Interviewer: The target is a DUF1257 domain-containing protein from an unclassified Synechococcus: MSHLSILPTALDDPERLQVVLQEQGYKVTRRTILFTLGSGHIPVEVLASKGSIRFGWRQLPGQQCLDLVTDLGHDAAHPFYQQLLSQIIRRYALHQAMTSIPGLQDQGYTVEAPQDFAVSR

The starting nanobody, numbered sequentially, is: QVQLQESGGGLVQAGGSLRLSCAASGSYSSNNFTTWYRQAPGKQREWVATMVNGLFLIYASSVEGRFTLSRDNAKNTVYLQMNSLKPEDTAVYYCNLLDGGRNYWGQGTQVTVSS

Computed backbone of the complex, before any changes:
């Protein structure tokens, strides 16, 4: 049975998160409800879905950073889901760099990463 | 408040190597970007390379394959290893730290590559 999982993140920009998720093929809905079997419904600022995968991000009043909300319970630790989440976080950081570092986008560049961004998705 | 000190610049023959250091002092978050820029006389400042903390190294195409970023966390220092240097690499090299929306700059270190 699914369990609600809520984890703090360092992500604080829902607009950037939406762009990053859409670039990775997720359907994104803003300011909506993530429905769970055992916990009812959870308001989220961002909901990402692709096939059977659903990730939500909630921002509590007064909180700058988003909390990750999933209906995966213990399955959230599964390498498949962790790889998807890691890819989202890495793409978010890349997008932040591209928009925050003057001169970077004005010329050709190459990216070296500890992991392969092109391989699985 | 963060203070940055660049070092390692100098005069080197074309084809030679230098390693620049950007040493940070003070307190800052682990979610930051360390960037090297360079500026030749009479030219606009040029982005060279950025270390996205723990995730990516990004290089301008003009230096890709010749320049390598690395980090020594114990010393709070980011390095720029510059190999196969060319006269067009001659510039003052500046280190920038972007942390929490705030920019911190070093004083710059001169790199001169003779032909």
């Amino acid at each position: 049975m699914s369990h609600l999982s809520i984890l703090p993140t360092a992500l604080d920009d829902p607009e950037r998160l939406q762009v990053v998720l859409q670039e990775q093929g997720y359907k994104v809905t803003r300011r909506t409800i993530l429905f769970t079997l055992g916990s009812g419904h959870i308001p989220v600022e961002v909901l990402a879905s692709k096939g059977s995968i659903r990730f939500g991000w909630r921002q509590l009043p007064g909180q700058q950073c988003l909390d990750l909300v999933t209906d995966l319970g213990h399955d959230a630790a599964h390498p498949f889901y962790q790889q998807l989440l890691s890819q989202i976080i890495r793409r978010y950081a890349l997008h932040q760099a591209m928009t925050s570092i003057p001169g970077l986008q004005d010329q050709g560049y190459t990216v070296e990463a500890p992991q392969d961004f092109a391989v699985s998705r | 408040q963060v203070q940055l000190q660049e070092s390692g610049g100098g005069l080197v023959q074309a084809g030679g190597s230098l390693r620049l250091s950007c040493a940070a002092s003070g307190s800052y978050s682990s979610n930051n970007f360390t960037t090297w820029y360079r500026q030749a006389p009479g030219k606009q400042r040029e982005w060279v390379a950025t270390m996205v903390n723990g995730l990516f190294l990004i290089y301008a195409s003009s230096v890709e394959g010749r320049f390598t970023l690395s980090r020594d966390n114990a010393k709070n220092t980011v390095y720029l290893q510059m190999n196969s240097l060319k006269p067009e690499d001659t510039a003052v090299y500046y280190c920038n730290l972007l942390d929490g929306g705030r920019n911190y700059w070093g004083q710059g270190t001169q790199v001169t590559v003779s032909s």

Designer: All structures and binding effects here are model predictions, and experiments might show otherwise.

Interviewer: Is binding preserved in the nanobody's Phe33→Ala mutant?

Designer: No, it's predicted to be reduced. Phe33, in CDR1, rests against the target's Gln96, Ala97 and Ile101. A methyl group probably can't cover that patch, and the mutant has no reliable docking position.

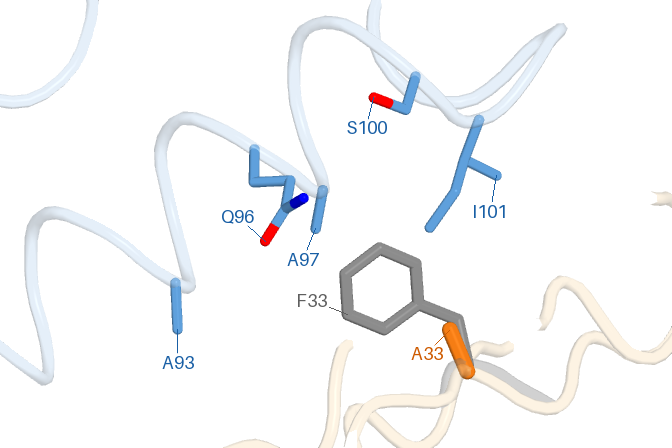
Phe33→Ala near target Gln96, Ala97 and Ile101, with the old side chain gray, the new one orange and target residues blue. Only one of the repeated predictions is pictured each time, with dashes for its possible hydrogen bonds; the text goes by what most predictions agree on, which may be fewer bonds.

Interviewer: What happens when the binder carries Leu57→Asn?

Designer: Predicted binding improves greatly. This CDR2 position keeps its backbone hydrogen bond with the target's Glu112, and asparagine adds another to that residue, plausibly because its amide suits an acidic neighbor. The binder's Trp47 also gains a backbone hydrogen bond to target Gln107. This becomes the baseline.

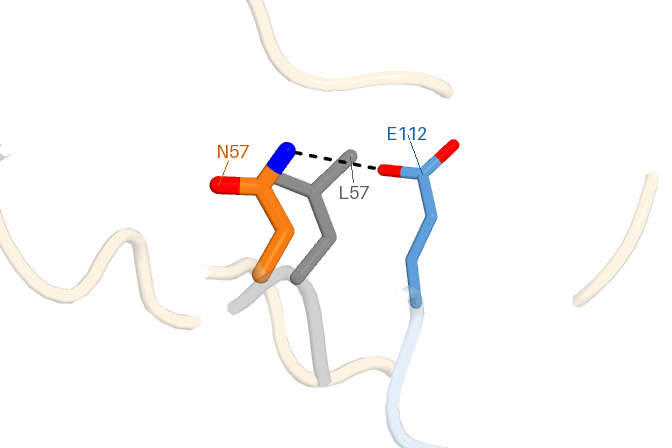
Leu57→Asn beside target Glu112.

Interviewer: Is the binder improved by Thr35→Met?

Designer: It appears not; modelled binding worsens sharply, with no dependable pose. Thr35, in CDR1, only grazes the target's Ile101, so there may be little room for a longer side chain.

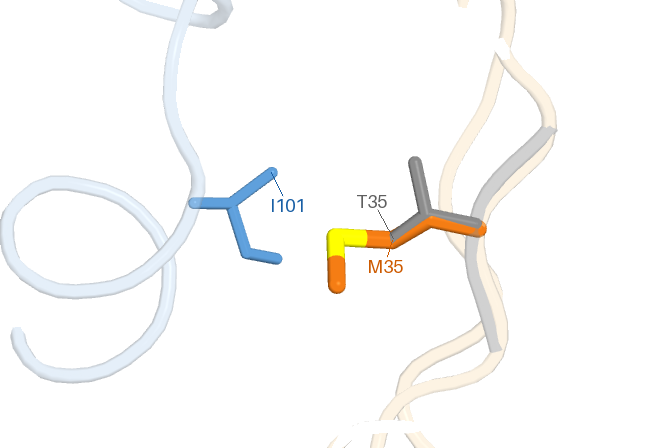
Thr35→Met, overlaid on the baseline pose, near target Ile101.

Interviewer: How does Thr35→Tyr fare against the baseline?

Designer: It fares far worse in the prediction and finds no convincing placement. An aromatic ring is much bulkier than threonine, which again suggests crowding near the target's Ile101.

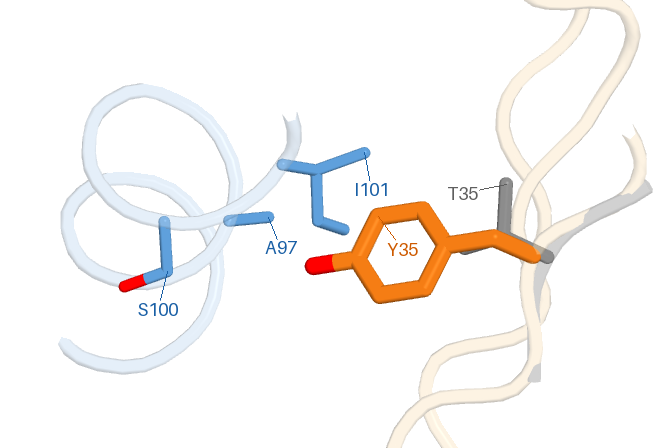
Thr35→Tyr, overlaid on the baseline pose, near target Ala97, Ser100 and Ile101.

Interviewer: Might Phe33→Ile with Asn57→Leu be expected to bind more poorly?

Designer: Yes, much poorer binding is expected, and the pose is uncertain. The pair removes both the ring lying on the target's helix and the amide at its Glu112, so I can't apportion the loss.

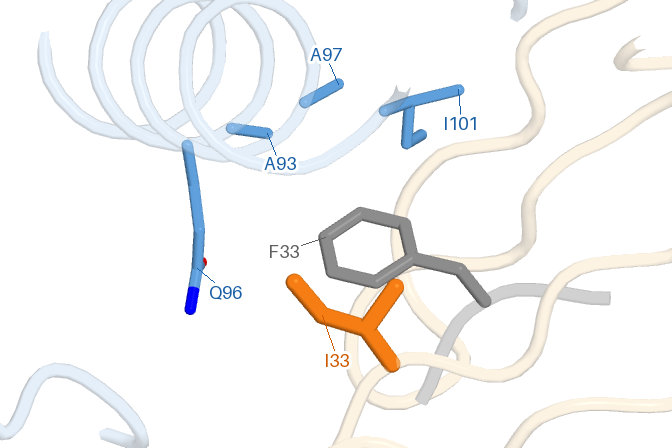
Phe33→Ile near target Gln96, Ala97 and Ile101.

Interviewer: Do Leu55→Phe and Tyr59→Trp, both in CDR2, make the binder less effective?

Designer: Yes, less effective, by prediction. Phe55 settles against the target's Ile89 and Ala93, which leucine only brushed. Trp59 keeps the backbone bond with target Thr110, but loses tyrosine's hydrogen bond and packing with Glu112. Either replacement could be responsible.

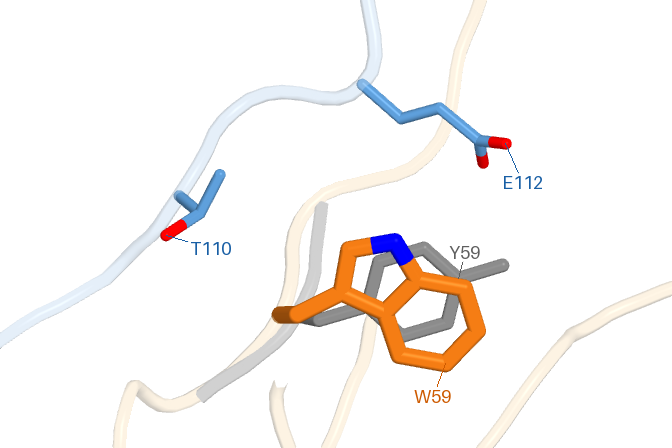
Tyr59→Trp, from the double mutant, beside target Thr110 and Glu112.

Interviewer: Is binding preserved with Tyr59→Trp alone?

Designer: Yes, computed binding is essentially preserved. Tryptophan keeps the backbone bond to the target's Thr110 and lies against Glu112, though without hydrogen bonding to it. That bond seems dispensable, and the previous loss points to Phe55 or the combination. The baseline keeps tyrosine.

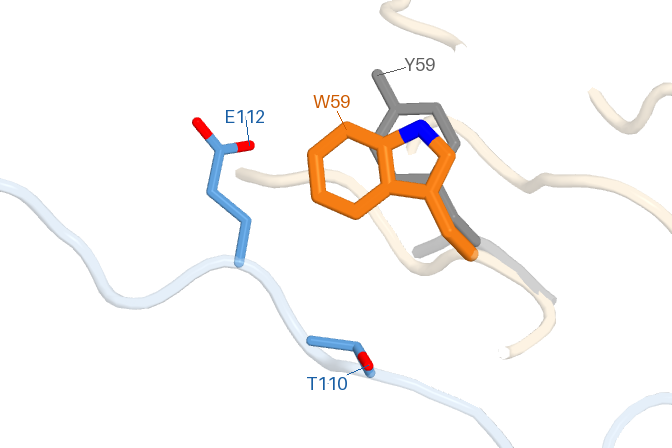
Tyr59→Trp beside target Thr110 and Glu112.

Interviewer: What happens with Thr50→Asp and Asn57→Asp?

Designer: Predicted binding deteriorates, and the nanobody docks differently. In CDR2, Thr50 sat against the target's Ile101; Asp50 instead meets Ser86 and forms a salt bridge with Arg90. Asp57 has no lasting contact. Both acids may be unwelcome at the original site, one facing hydrocarbon and the other the negative Glu112.

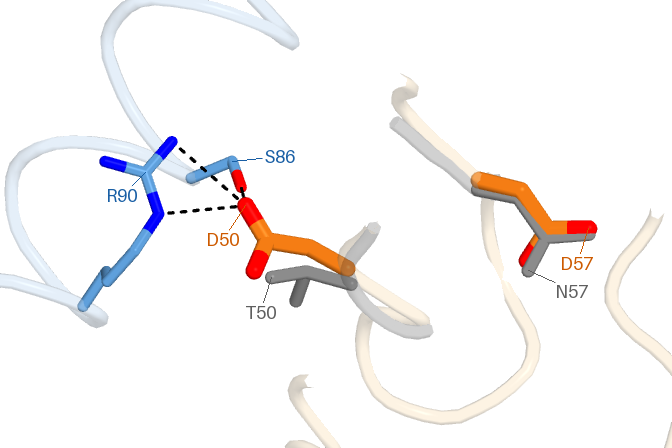
Thr50→Asp and Asn57→Asp, with the old binder overlaid on the new pose and target Ser86 and Arg90 drawn.

Interviewer: Is the binder improved by Leu55→Glu?

Designer: It appears not; predicted binding worsens. Leucine lightly touches the target's Ile89, Arg90 and Ala93, while glutamate holds no contact. A charge without a steady partner may be costly beside this partly hydrophobic surface.

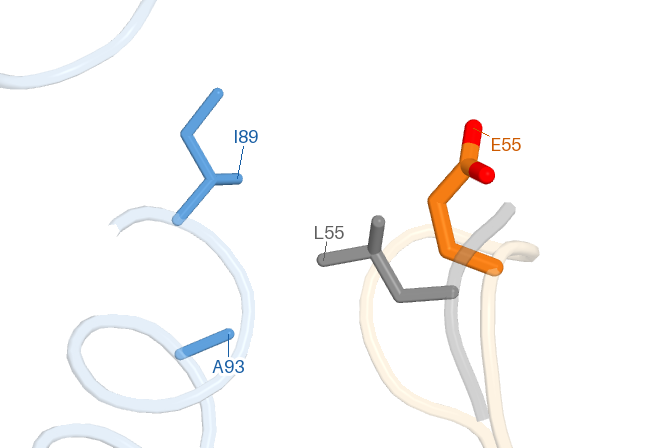
Leu55→Glu near target Ile89 and Ala93.

Interviewer: How does Ile58→Pro compare with the baseline?

Designer: It fares far worse, with no trustworthy pose predicted. Ile58 leans on the target's Tyr109, between two CDR2 residues that bond to the target strand's backbone. Proline lacks an amide hydrogen and constrains the chain, so it probably distorts that pairing.

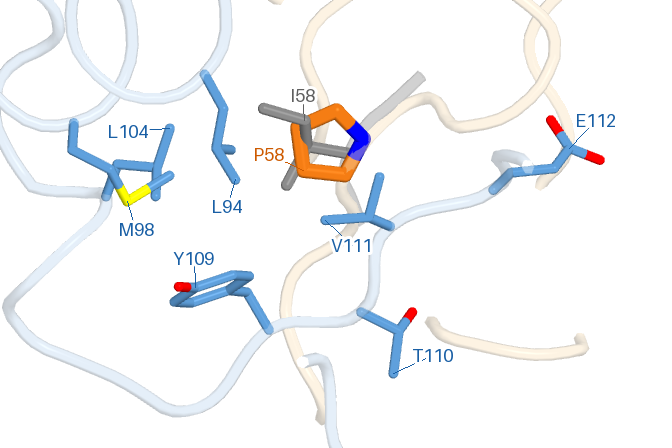
Ile58→Pro, overlaid on the baseline pose, near target Leu104, Tyr109 and Val111.

Interviewer: Might Phe56→Leu with Tyr59→Lys bind more poorly?

Designer: No; predicted binding is similar. In CDR2, Leu56 keeps the target's Ala93 and Val111 but gives up Arg90, Leu94 and Phe117. Lys59 retains the backbone bond to Thr110 and forms a salt bridge with Glu112. The binder's Asn57 loses its extra bond to Glu112, while its Ile58 gains target Leu104. Gains and losses may cancel, and the baseline stands.

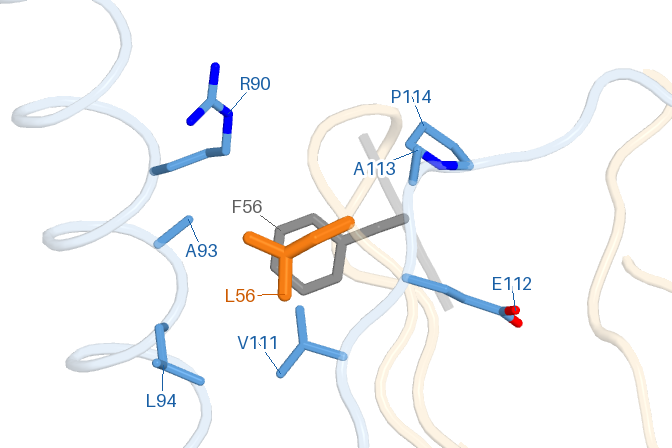
Phe56→Leu near target Arg90, Ala93, Leu94 and Val111.

Interviewer: Do Asn53→Tyr and Asn103→His make the binder less effective?

Designer: No, they're predicted to make it more effective. Neither asparagine had a stable contact. Tyr53, in CDR2, now lies on the target's Tyr92 and Ala93 and hydrogen bonds to Gln96, while His103, in CDR3, meets Pro102. The binder's Val52 and Ile58 also gain target Ala93 and Val111, respectively. Both rings plausibly extend the interface, though neither can be credited alone. Both enter the baseline.

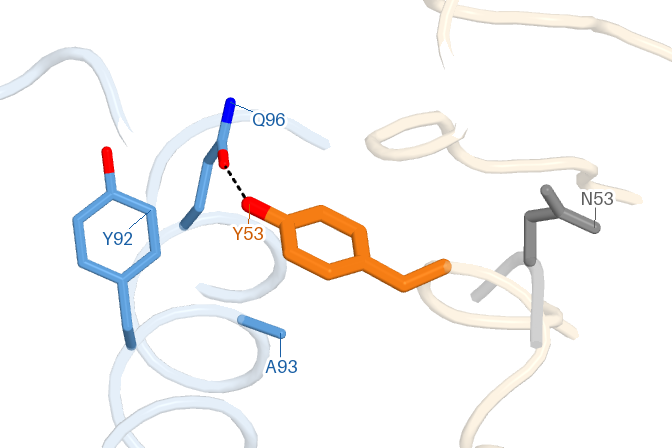
Asn53→Tyr near target Tyr92, Ala93 and Gln96.

Interviewer: Is binding preserved with Asn57→Leu on this baseline?

Designer: No, modelled binding is reduced. Leucine keeps the backbone bond and touches the target's Glu112, but its side chain can't hydrogen bond. That supports a preference for a neutral polar group here.

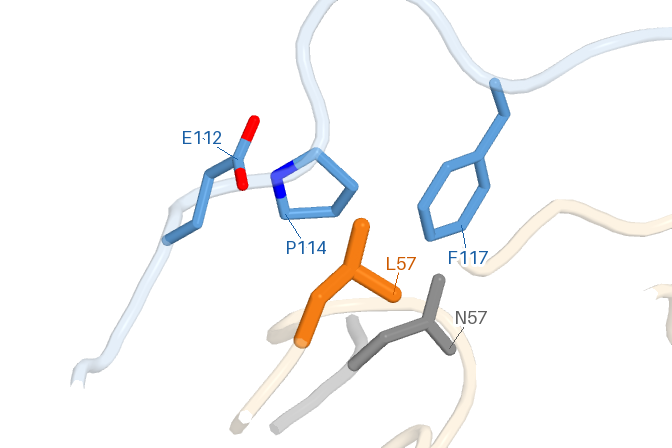
Asn57→Leu near target Glu112, Pro114 and Phe117.

Interviewer: What happens with Thr35→Tyr and Tyr53→Val?

Designer: Predicted binding deteriorates badly, leaving no credible pose. Valine removes the tyrosine that bonded to the target's Gln96, but Tyr35 was already very damaging alone, so this says little about position 53.

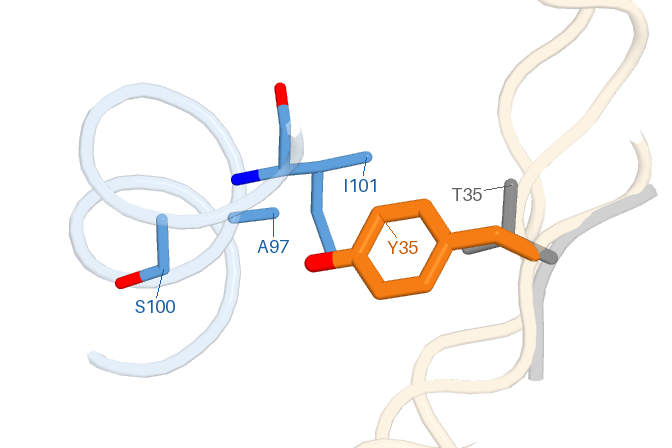
Thr35→Tyr, overlaid on the baseline pose, near target Ala97, Ser100 and Ile101.

Interviewer: Is the binder improved by Phe56→Leu alone?

Designer: It appears not; computed binding worsens. Leucine reaches the target's Ala93, Leu94 and Val111 but loses Arg90 and Phe117, so the larger ring seems to fill this space better. Lys59 may have compensated earlier, although that baseline was different.

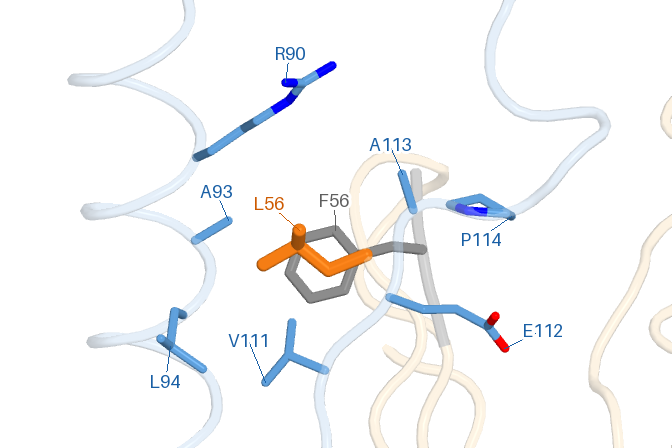
Phe56→Leu near target Arg90, Ala93, Leu94 and Val111.

Interviewer: How does Phe33→Leu fare?

Designer: It fares worse in the prediction. Leucine still touches the target's Gln96, Ala97 and Ile101, so those contacts don't explain the drop, though the binder's His103 loses target Pro102. Taken with the alanine and isoleucine mutants, it suggests a broad, flat ring fits best.

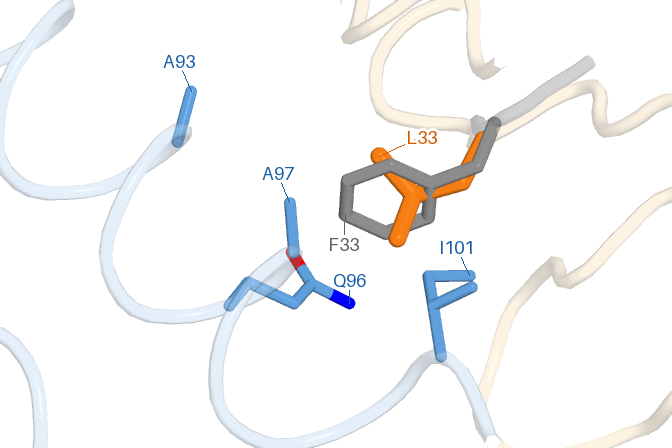
Phe33→Leu near target Gln96, Ala97 and Ile101.

Interviewer: Might Asn31→Phe bind more poorly?

Designer: Yes, poorer binding is expected. Asn31, in CDR1, touches the target's Ala10 and hydrogen bonds to its backbone. Phenylalanine keeps the touch but loses the bond, which may account for the decline.

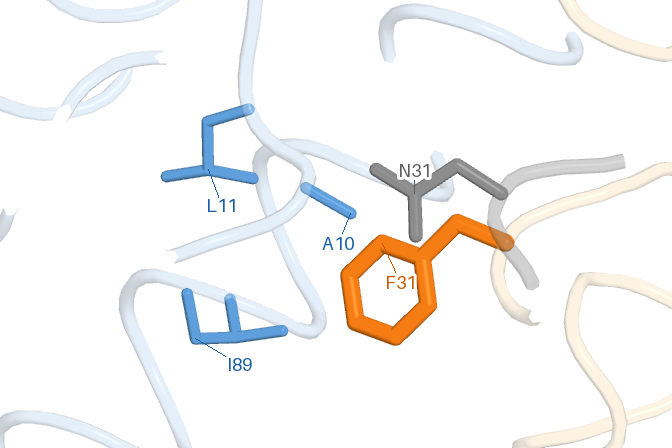
Asn31→Phe near target Ala10, Leu11 and Ile89.

Interviewer: Does Leu55→Gly make the binder less effective?

Designer: No, more effective, according to the prediction. Leucine only skimmed the target's Ile89 and Arg90, and glycine just skims Glu112, Ala113 and Pro114. The gains are next door: the binder's Gly54 makes a backbone hydrogen bond to target Arg90, Val52 reaches Ala97, and Phe56 reaches Pro114, although Trp47 loses its bond to Gln107. Glycine probably lets CDR2 settle in a way that leucine, phenylalanine and glutamate don't. This becomes the baseline.

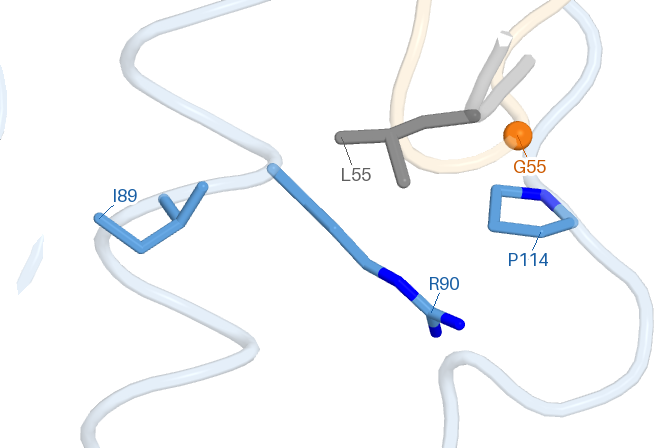
Leu55→Gly near target Ile89, Arg90 and Pro114.

Interviewer: Is binding preserved with Thr50→Asp alone?

Designer: No, predicted binding is greatly reduced, and no pose is convincing. Threonine rests on the target's Ile101, and burying a carboxylate against that hydrocarbon is probably costly, which also fits the earlier double mutant's shifted pose.

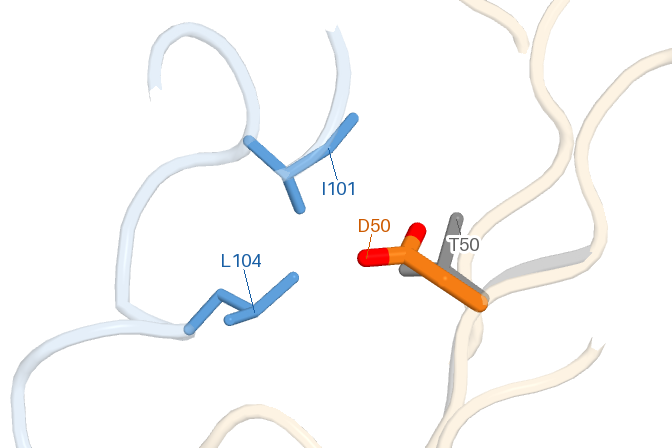
Thr50→Asp, overlaid on the baseline pose, near target Ile101 and Leu104.

Interviewer: Which design is best overall?

Designer: The one carrying Asn53→Tyr, Leu55→Gly, Leu57→Asn and Asn103→His. It is predicted to bind far better than the start, with a confidently modelled interface: QVQLQESGGGLVQAGGSLRLSCAASGSYSSNNFTTWYRQAPGKQREWVATMVYGGFNIYASSVEGRFTLSRDNAKNTVYLQMNSLKPEDTAVYYCNLLDGGRHYWGQGTQVTVSS

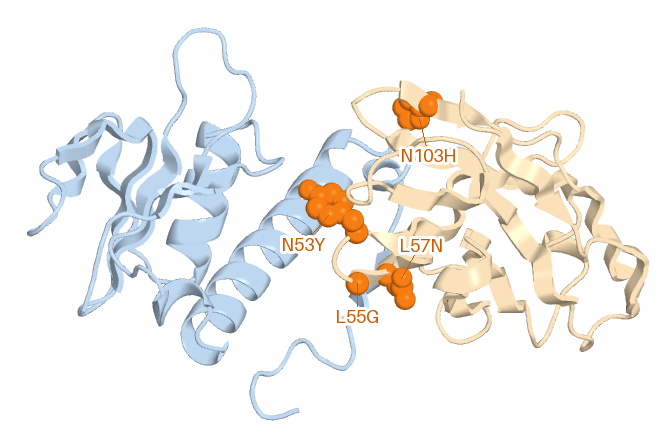
The final complex, with the target pale blue, the binder pale orange and side chains that differ from the start as orange spheres.

Interviewer: What does this target want from a binder?

Designer: The predictions favor hydrophobic cover for its helix and backbone pairing with its strand. On the binder, that means phenylalanine at 33 against target Ala97 and Ile101, phenylalanine at 56 against Leu94 and Val111, and isoleucine at 58. Binder positions 57, 59 and 61 supply backbone bonds to target Glu112, Thr110 and Gly108, with asparagine preferred at 57 and some latitude at 59. Framework Tyr37 and Trp47 hold the target's loop around Pro102 and Gly103, though neither is varied here.

They also favor glycine at binder position 55, asparagine at 31, small uncharged threonines at 35 and 50, and Tyr53 with His103 as a pair. They disfavor bulk at 35, acid at 50 or 55, proline at 58, and smaller side chains in place of either phenylalanine.